Design review of a nanobody against a MerR-type helix-turn-helix protein

The starting design is a 122-residue nanobody that sits against a mostly helical face of its target, an HTH merR-type domain-containing protein from Bacillales. All structures here are modeled, and the binding outcomes are predictions drawn from them, not measurements.

Target sequence: MMIGELSKRTGVSERSLRYYEKKRLISPSRLKNGYREFRESDIEKVQAVQLFLELGLNTDEIYPIISCNNFQIVKNNGCADSAIELYSKKLISVREQIQHLRGTEQHLETLLKFWQEEKKKEEEGIN

Starting design: QVQLVESGGALVQPGGSLRLSCAASGFTDIFYQMRWYRQAPGKEREWVATIGSITGNTAYEDSVKGRFTISRDDARNTVYLQMNSLKPEDTAVYYCAKFWLDLGSFGVASSWGQGTQVTVSS

Predicted complex (target, then binder):
Amino acid sequence: MMIGELSKRTGVSERSLRYYEKKRLISPSRLKNGYREFRESDIEKVQAVQLFLELGLNTDEIYPIISCNNFQIVKNNGCADSAIELYSKKLISVREQIQHLRGTEQHLETLLKFWQEEKKKEEEGIN
Amino acid sequence: QVQLVESGGALVQPGGSLRLSCAASGFTDIFYQMRWYRQAPGKEREWVATIGSITGNTAYEDSVKGRFTISRDDARNTVYLQMNSLKPEDTAVYYCAKFWLDLGSFGVASSWGQGTQVTVSS
């Protein structure tokens, strides 16, 4: 199938599909005219990339995982170790983002309390 | 077992609006995408819109951008498709689908609803 059909089938723009090829997440063949030709198996690969992005991985983090699914290219032990390292780092990053958001929540609560008190003063004529 | 039930399909005049619902049950995975597809008579099923379960990121097929809005209500386990400025070419059976990773195989799994008919006609 051509890139336009893959785009419609997967819901991923042609620009993003070219980027996935650049990142070696998909590997179309080239026709004699230079156009890309994709396989039915590329639909599932593109859909998997989208789901990994939803998990918060970037394309460079996704590549080792997709490579492991090919079995003939990647050693079994190296695949598990790489996955554990990647997910451990991502979990730490997510925990840091949670801490930052909790700090933001606390600041918003303080600001809200301040302005609620100002409104109460205005209604009572104390200001 | 994932079950998806679409509702809200109707006959509507051009320029009208309609809201589709997709009620989901029987799933516990938190990393998935919900999608709307449509199939017009004599045509293949085509992607319409996507929403991510965690990010809430949305994407739309070009012909529906600015007219359709996908959203979700996590409390009701329901995904909506708000369709505005409807055109005769929007006439189709609309399907919702859930896509998720099969962590054992790194493959993509999916479940589909049975569809709801939308007809845009004067």

Numbering is sequential along each chain and follows no antibody scheme. In the binder's CDR1, Phe31 rests on target Leu55 and Gln33 on target Leu51. In CDR2, Ser53, Ile54 and Thr55 surround target Glu54 with backbone hydrogen bonds. CDR3 lays Phe99, Leu101 and Val108 along the target helix from Glu44 to Phe52, while Phe106 reaches target Ile65. In the framework, Trp47 covers target Gly11, and the binder's own Glu44 lies near the like charge of target Glu5.

1. The first design combines F31I and G52K. Binder Phe31 lies against target Leu55, and Gly52 grazes target Glu54. This form is predicted to grip the target about as tightly, so the start remains the running best. Ile31 meets both target residues and Lys52 leans on Glu54, but binder Thr55 loses its hold on that glutamate. The gains and losses may cancel.

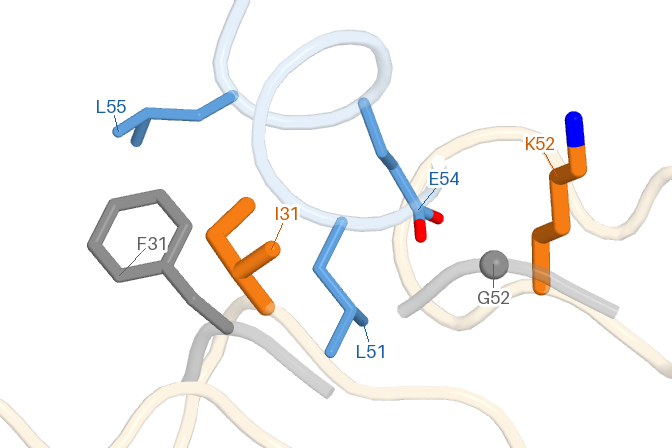
F31I and G52K beside target Leu51, Glu54 and Leu55, with old side chains gray, new ones orange and target residues blue. Dashes in these pictures mark polar contacts in a single prediction; a bond that most other predictions lack is treated as absent in the text.

2. F31L alone replaces the same ring over target Leu55. Scored against the running best, its predicted binding is better, and the edit is kept. Leu31 touches target Glu54 as well as Leu55. Binder Ile54 also settles against Glu54, and framework Tyr37 gains a hydrogen bond to the backbone of target Arg9. The smaller side chain may let the binder seat more closely.

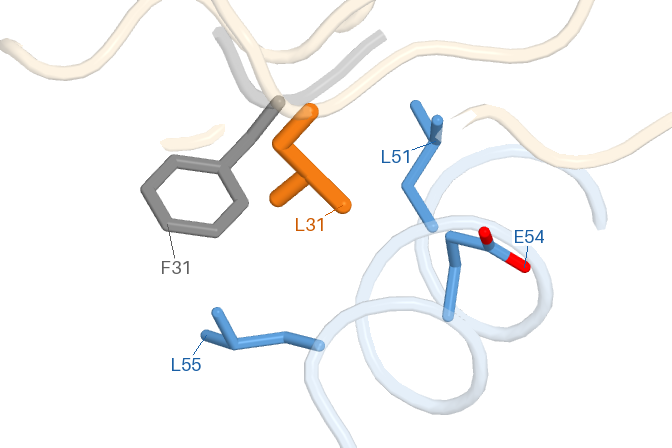
F31L with target Leu51, Glu54 and Leu55.

3. T55S removes a methyl group from a binder residue that rests on target Glu54 and hydrogen-bonds to it through backbone and side chain. Once it is introduced, the modeled interaction is essentially unaltered, and the edit is set aside. Ser55 keeps both bonds without the packing, suggesting that the methyl adds little.

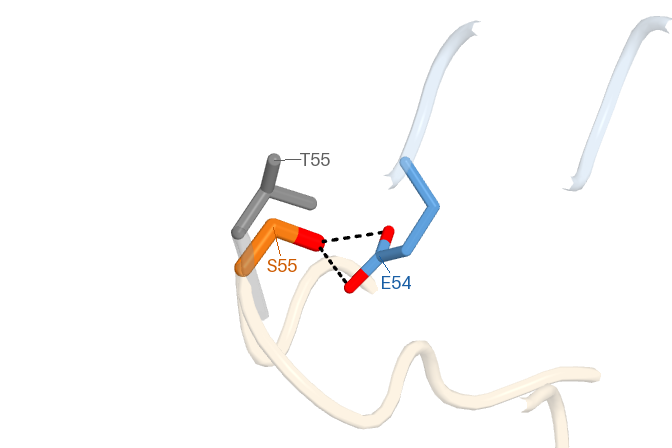
T55S next to target Glu54.

4. S53N and L101P come together. Binder Ser53 makes a backbone hydrogen bond to target Glu54, and Leu101 covers target Ala48, Leu51 and Phe52. Given these edits, the model expects greatly diminished binding, and both are dropped. No reliable placement of the binder emerges. Proline could remove hydrophobic contact and distort CDR3, but its effect cannot be separated from that of Asn53.

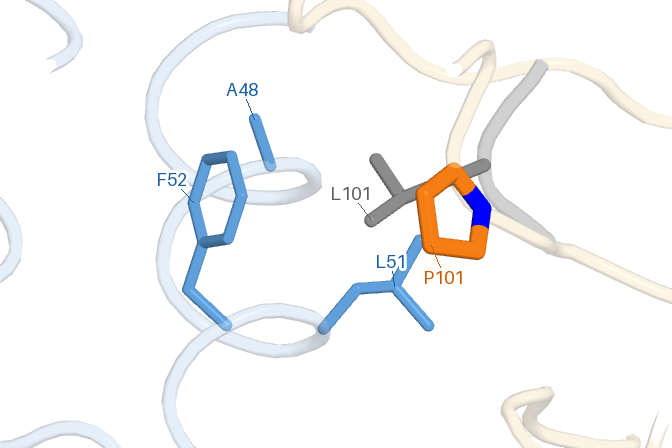
L101P with target Ala48, Leu51 and Phe52.

5. S105M lengthens a CDR3 residue that only brushes target Phe71 and Gln72. With it, the binder is expected to bind about as tightly, and the running best stands. Met105 finds no consistent partner, which probably leaves its hydrophobic surface unused.

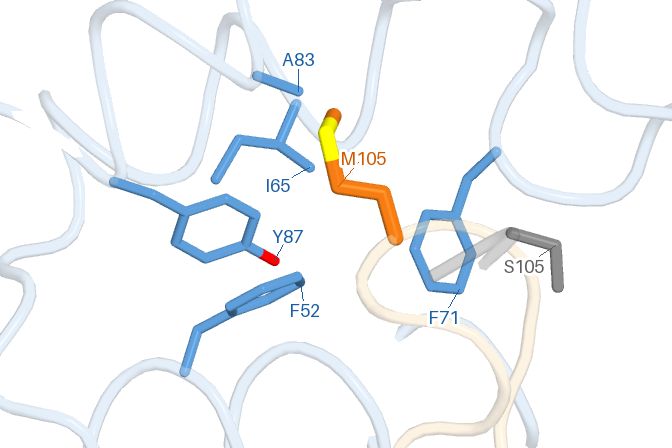
S105M, with the old binder laid onto the new pose, and target Phe52, Ile65, Phe71, Ala83 and Tyr87.

6. Q33L is paired with T55S. Binder Gln33 now lightly touches target Gln50 and Leu51, while Thr55 bonds to target Glu54. This form is predicted to grip more tightly, and both edits carry forward. Leu33 nestles against target Gln50, Leu51 and Glu54, and Ser55 retains the hydrogen bonds, though binder Leu101 loses target Ala48. Since T55S alone is neutral, the gain likely comes from leucine, whose nonpolar side chain suits Leu51 and the carbon stems of its polar neighbors.

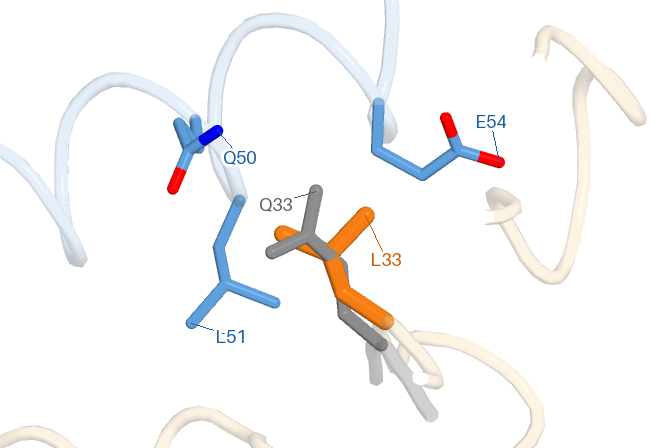
Q33L among target Gln50, Leu51 and Glu54.

7. L31Y and W100V alter binder Leu31, which contacts target Glu54 and Leu55, and Trp100, which skims target Leu51. Predicted binding is judged worse than that of the running best, so neither stays. Tyr31 keeps only Leu55, and Val100 remains peripheral. Binder Leu33 and Ile54 also stop packing against Glu54, although CDR3 gains contacts with target Ala48, Phe52 and Ile65. A looser fit around Glu54 may be the cost, and either edit could contribute.

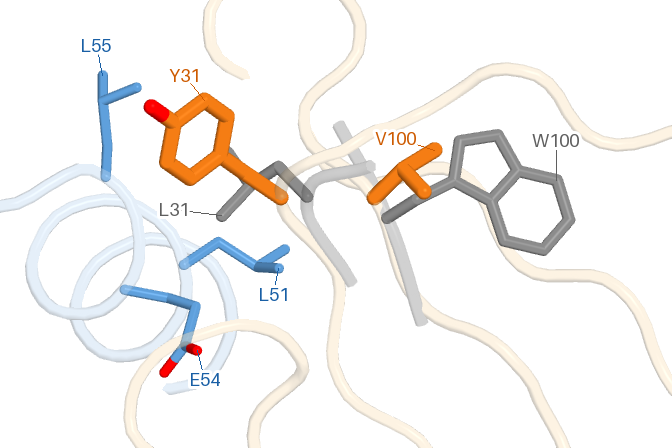
L31Y and W100V with target Leu51, Glu54 and Leu55.

8. I54K accompanies F106T. Binder Ile54 holds target Glu54 by packing and a backbone hydrogen bond, and Phe106 now just reaches target Phe71. Once the pair is introduced, the computed interaction weakens sharply, and it is discarded. Lys54 keeps both contacts, Thr106 grazes target Ile73, and binder Leu33 slips off Glu54. These small changes do not explain so large a loss.

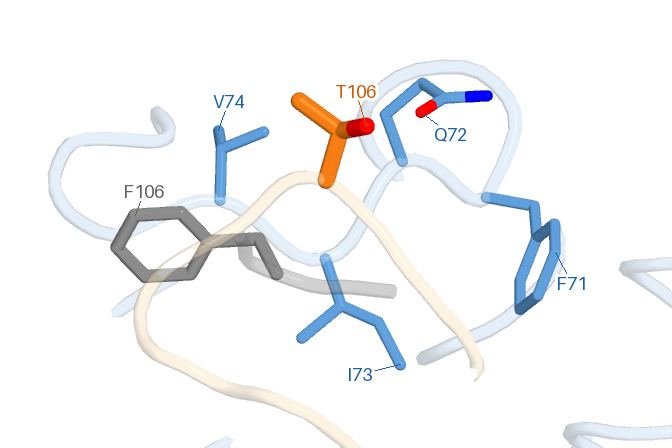
F106T near target Phe71, Gln72, Ile73 and Val74.

9. G52N and S55T both fall in CDR2, where Gly52 scarcely meets target Glu54 and Ser55 hydrogen-bonds to it. The model expects much diminished binding, and neither is retained. Asn52 bonds to Glu54, but the binder shifts: Thr55 disengages, Ser53 loses its bond to Glu54, Leu33 leaves target Gln50, and Arg35 releases the backbone of target Thr10. Threonine is tolerated in earlier designs, so asparagine is the likelier cause. Size alone is a poor explanation, given the result with Lys52 in the first design.

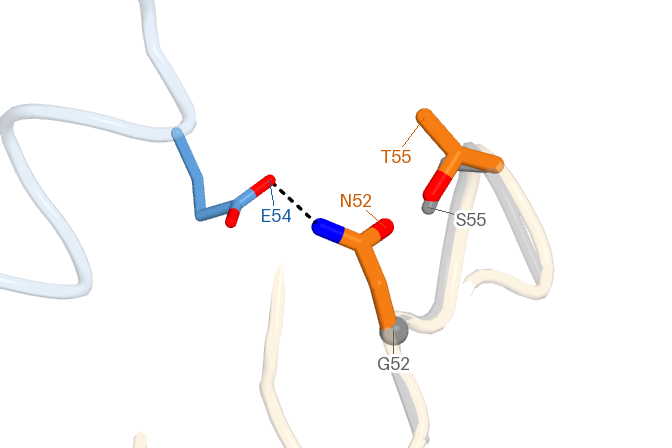
G52N and S55T at target Glu54, with the old binder laid onto the new pose.

10. I54Y and W100M replace the binder's isoleucine on target Glu54 and its tryptophan at the edge of target Leu51. With them, the binder is expected to bind less tightly, and the running best holds. Both new residues reproduce the old contacts, and binder Phe106 gains target Asn69, so the contacts leave the loss unexplained.

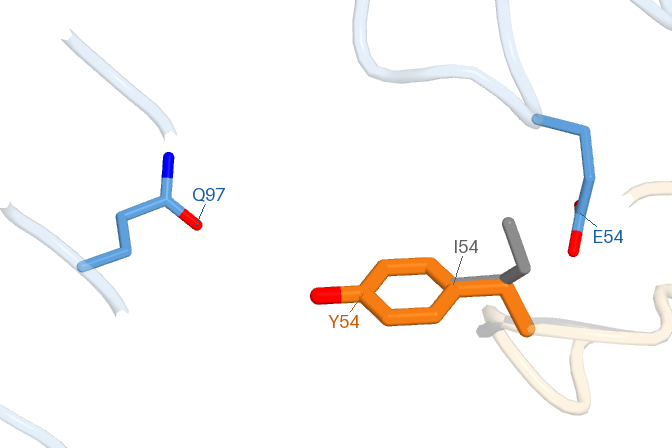
I54Y with target Glu54 and Gln97.

11. S53R and W100E place charges at binder Ser53, backbone-bonded to target Glu54, and at Trp100, beside target Leu51. This form is predicted to grip less tightly and is not kept. Arg53 preserves the bond, and Glu100 still skims Leu51. Every design replacing Trp100 fares worse, so it may support the shape of CDR3, though it is never edited alone.

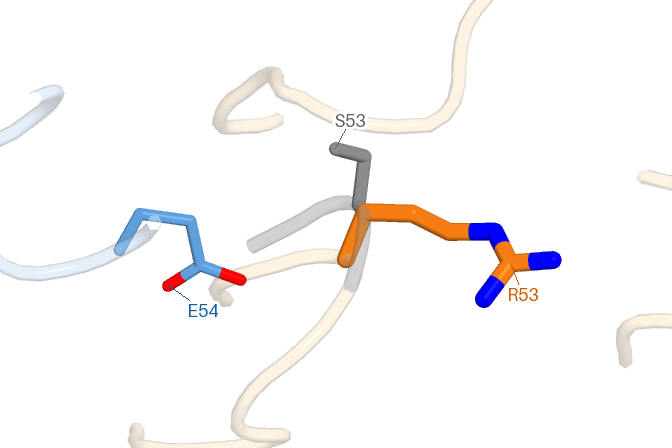
S53R beside target Glu54.

12. R35L removes a CDR1 arginine that hydrogen-bonds to target Gln50 and the backbone of target Thr10. Against the running best, its computed binding is roughly equivalent, and arginine stays. Leu35 makes no lasting contact. The lost bonds may be worth little more than the cost of taking a charged group out of water.

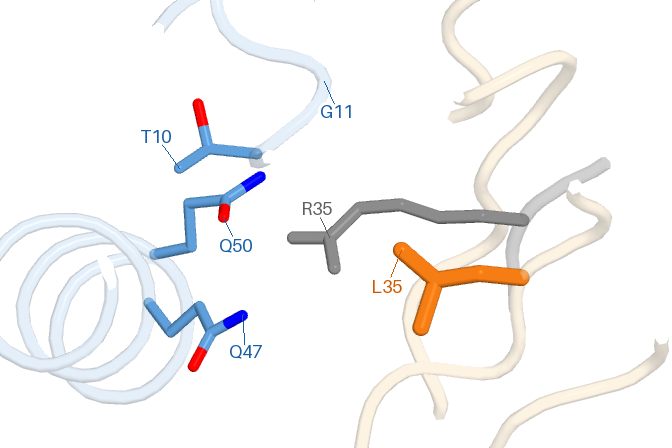
R35L with target Thr10, Gly11, Gln47 and Gln50.

13. S105Y changes a binder serine that now has no stable target contact. Once it is introduced, the predicted interaction persists much as before, and the edit is left out. Tyr105 only brushes target Ile73 and Val74, again suggesting a position at the margin of the interface.

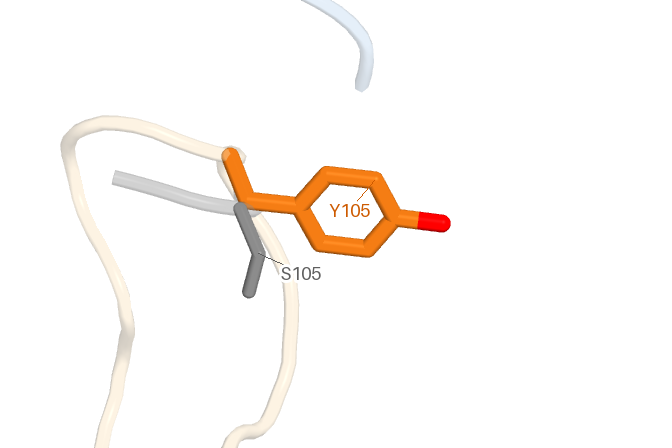
S105Y, with no target residue close enough to be drawn.

14. S55E replaces the binder hydroxyl that bonds to target Glu54. Given this edit, the model expects diminished binding, so serine remains. Glu55 keeps the backbone bond and lies against Glu54, and binder Gly56 adds another backbone bond, but the side-chain bond is gone. Exchanging a hydrogen-bond donor for a negative charge beside the target's carboxylate is the likely penalty.

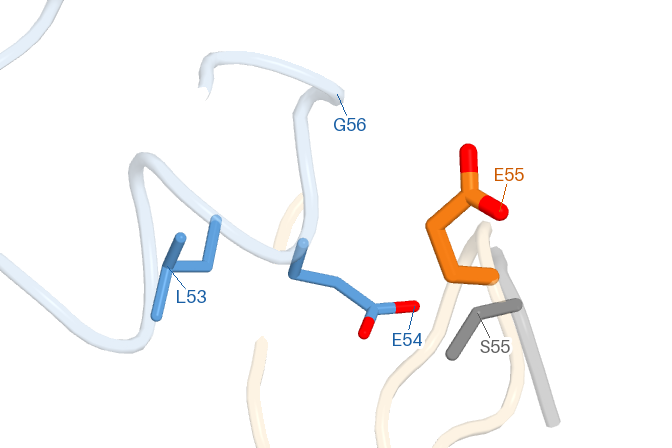
S55E with target Leu53, Glu54 and Gly56.

15. R35K joins F106R. Binder Arg35 bonds to target Thr10 and Gln50, and Phe106 grazes target Phe71. With both edits, the binder is expected to bind more tightly, and this becomes the running best. Lys35 keeps the same hydrogen bonds, while Arg106 lightly touches target Phe71 and Ile73. The contacts hardly change, so they neither explain the gain nor assign it to one edit.

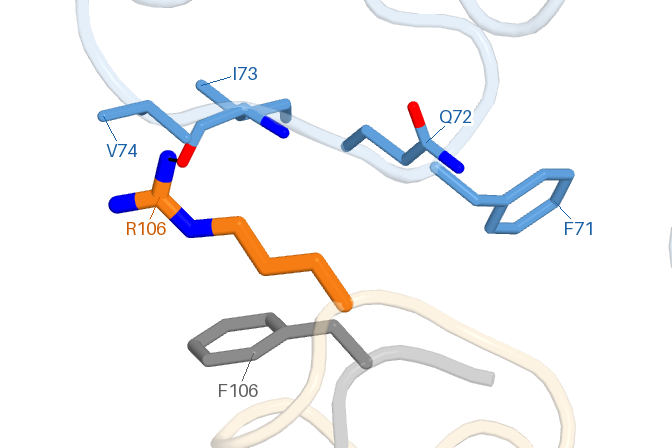
F106R near target Phe71, Gln72, Ile73 and Val74.

16. G107L adds a side chain to a CDR3 glycine in faint contact with target Glu44 and Phe71. This form is predicted to grip far less tightly and is dropped. Leu107 presses on target Glu44 and Ala48, and the binder moves. Its Leu33 trades target Gln50 and Glu54 for Gln47, Lys35 trades target Thr10 for Gln47, and Trp47 gains target Arg9. There is probably no room for leucine in the original pose.

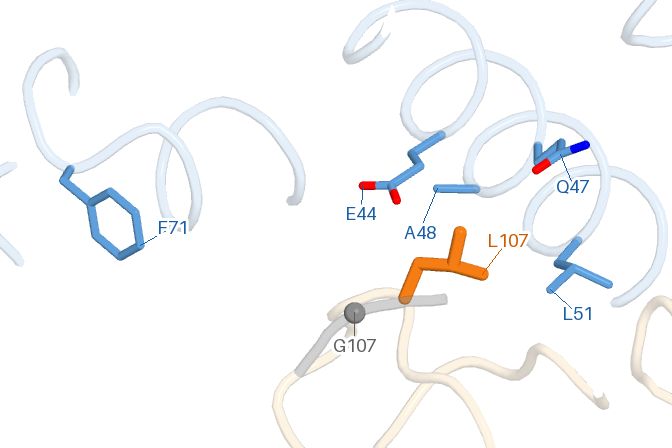
G107L with target Glu44, Gln47, Ala48, Leu51 and Phe71.

The best design overall is design 15, carrying F31L, Q33L, R35K, T55S and F106R. Its predicted binding is far better than that of the start, and its interface is modeled with confidence.

Final design: QVQLVESGGALVQPGGSLRLSCAASGFTDILYLMKWYRQAPGKEREWVATIGSISGNTAYEDSVKGRFTISRDDARNTVYLQMNSLKPEDTAVYYCAKFWLDLGSRGVASSWGQGTQVTVSS

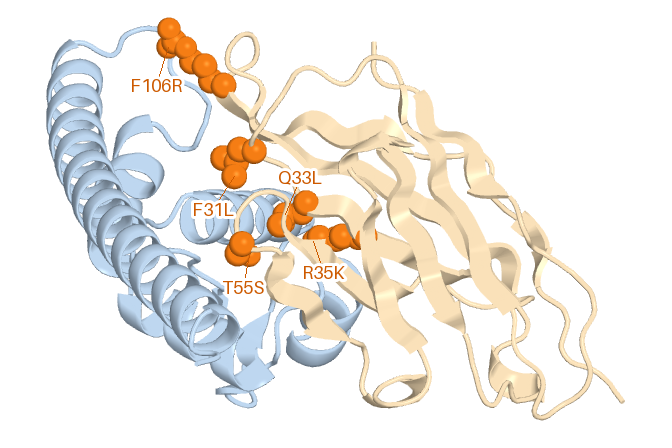
The final complex, with the target pale blue, the binder pale orange and side chains that differ from the start as orange spheres.

The predictions favor a binder that covers target Leu51 and Leu55 with nonpolar side chains and surrounds target Glu54 with hydrogen bonds. Leucines at binder positions 31 and 33 suit the first task, alongside Phe99, Leu101 and Val108 on the same target helix. The second falls to the backbone of binder residues 53 to 55, with serine or threonine at 55. Binder Lys35, Tyr37 and Trp47 hold the target stretch from Lys8 to Gly11, although position 35 can lose its bonds at little predicted cost. Binder position 105 tolerates both larger residues tried, and Arg106 is favored in company with Lys35.

The predictions argue against an acidic residue at binder position 55 and bulk at Gly107. On the less certain evidence of paired edits, they also favor avoiding asparagine at 52 and proline at 101, and leaving the binder's Ser53, Ile54 and Trp100 in place.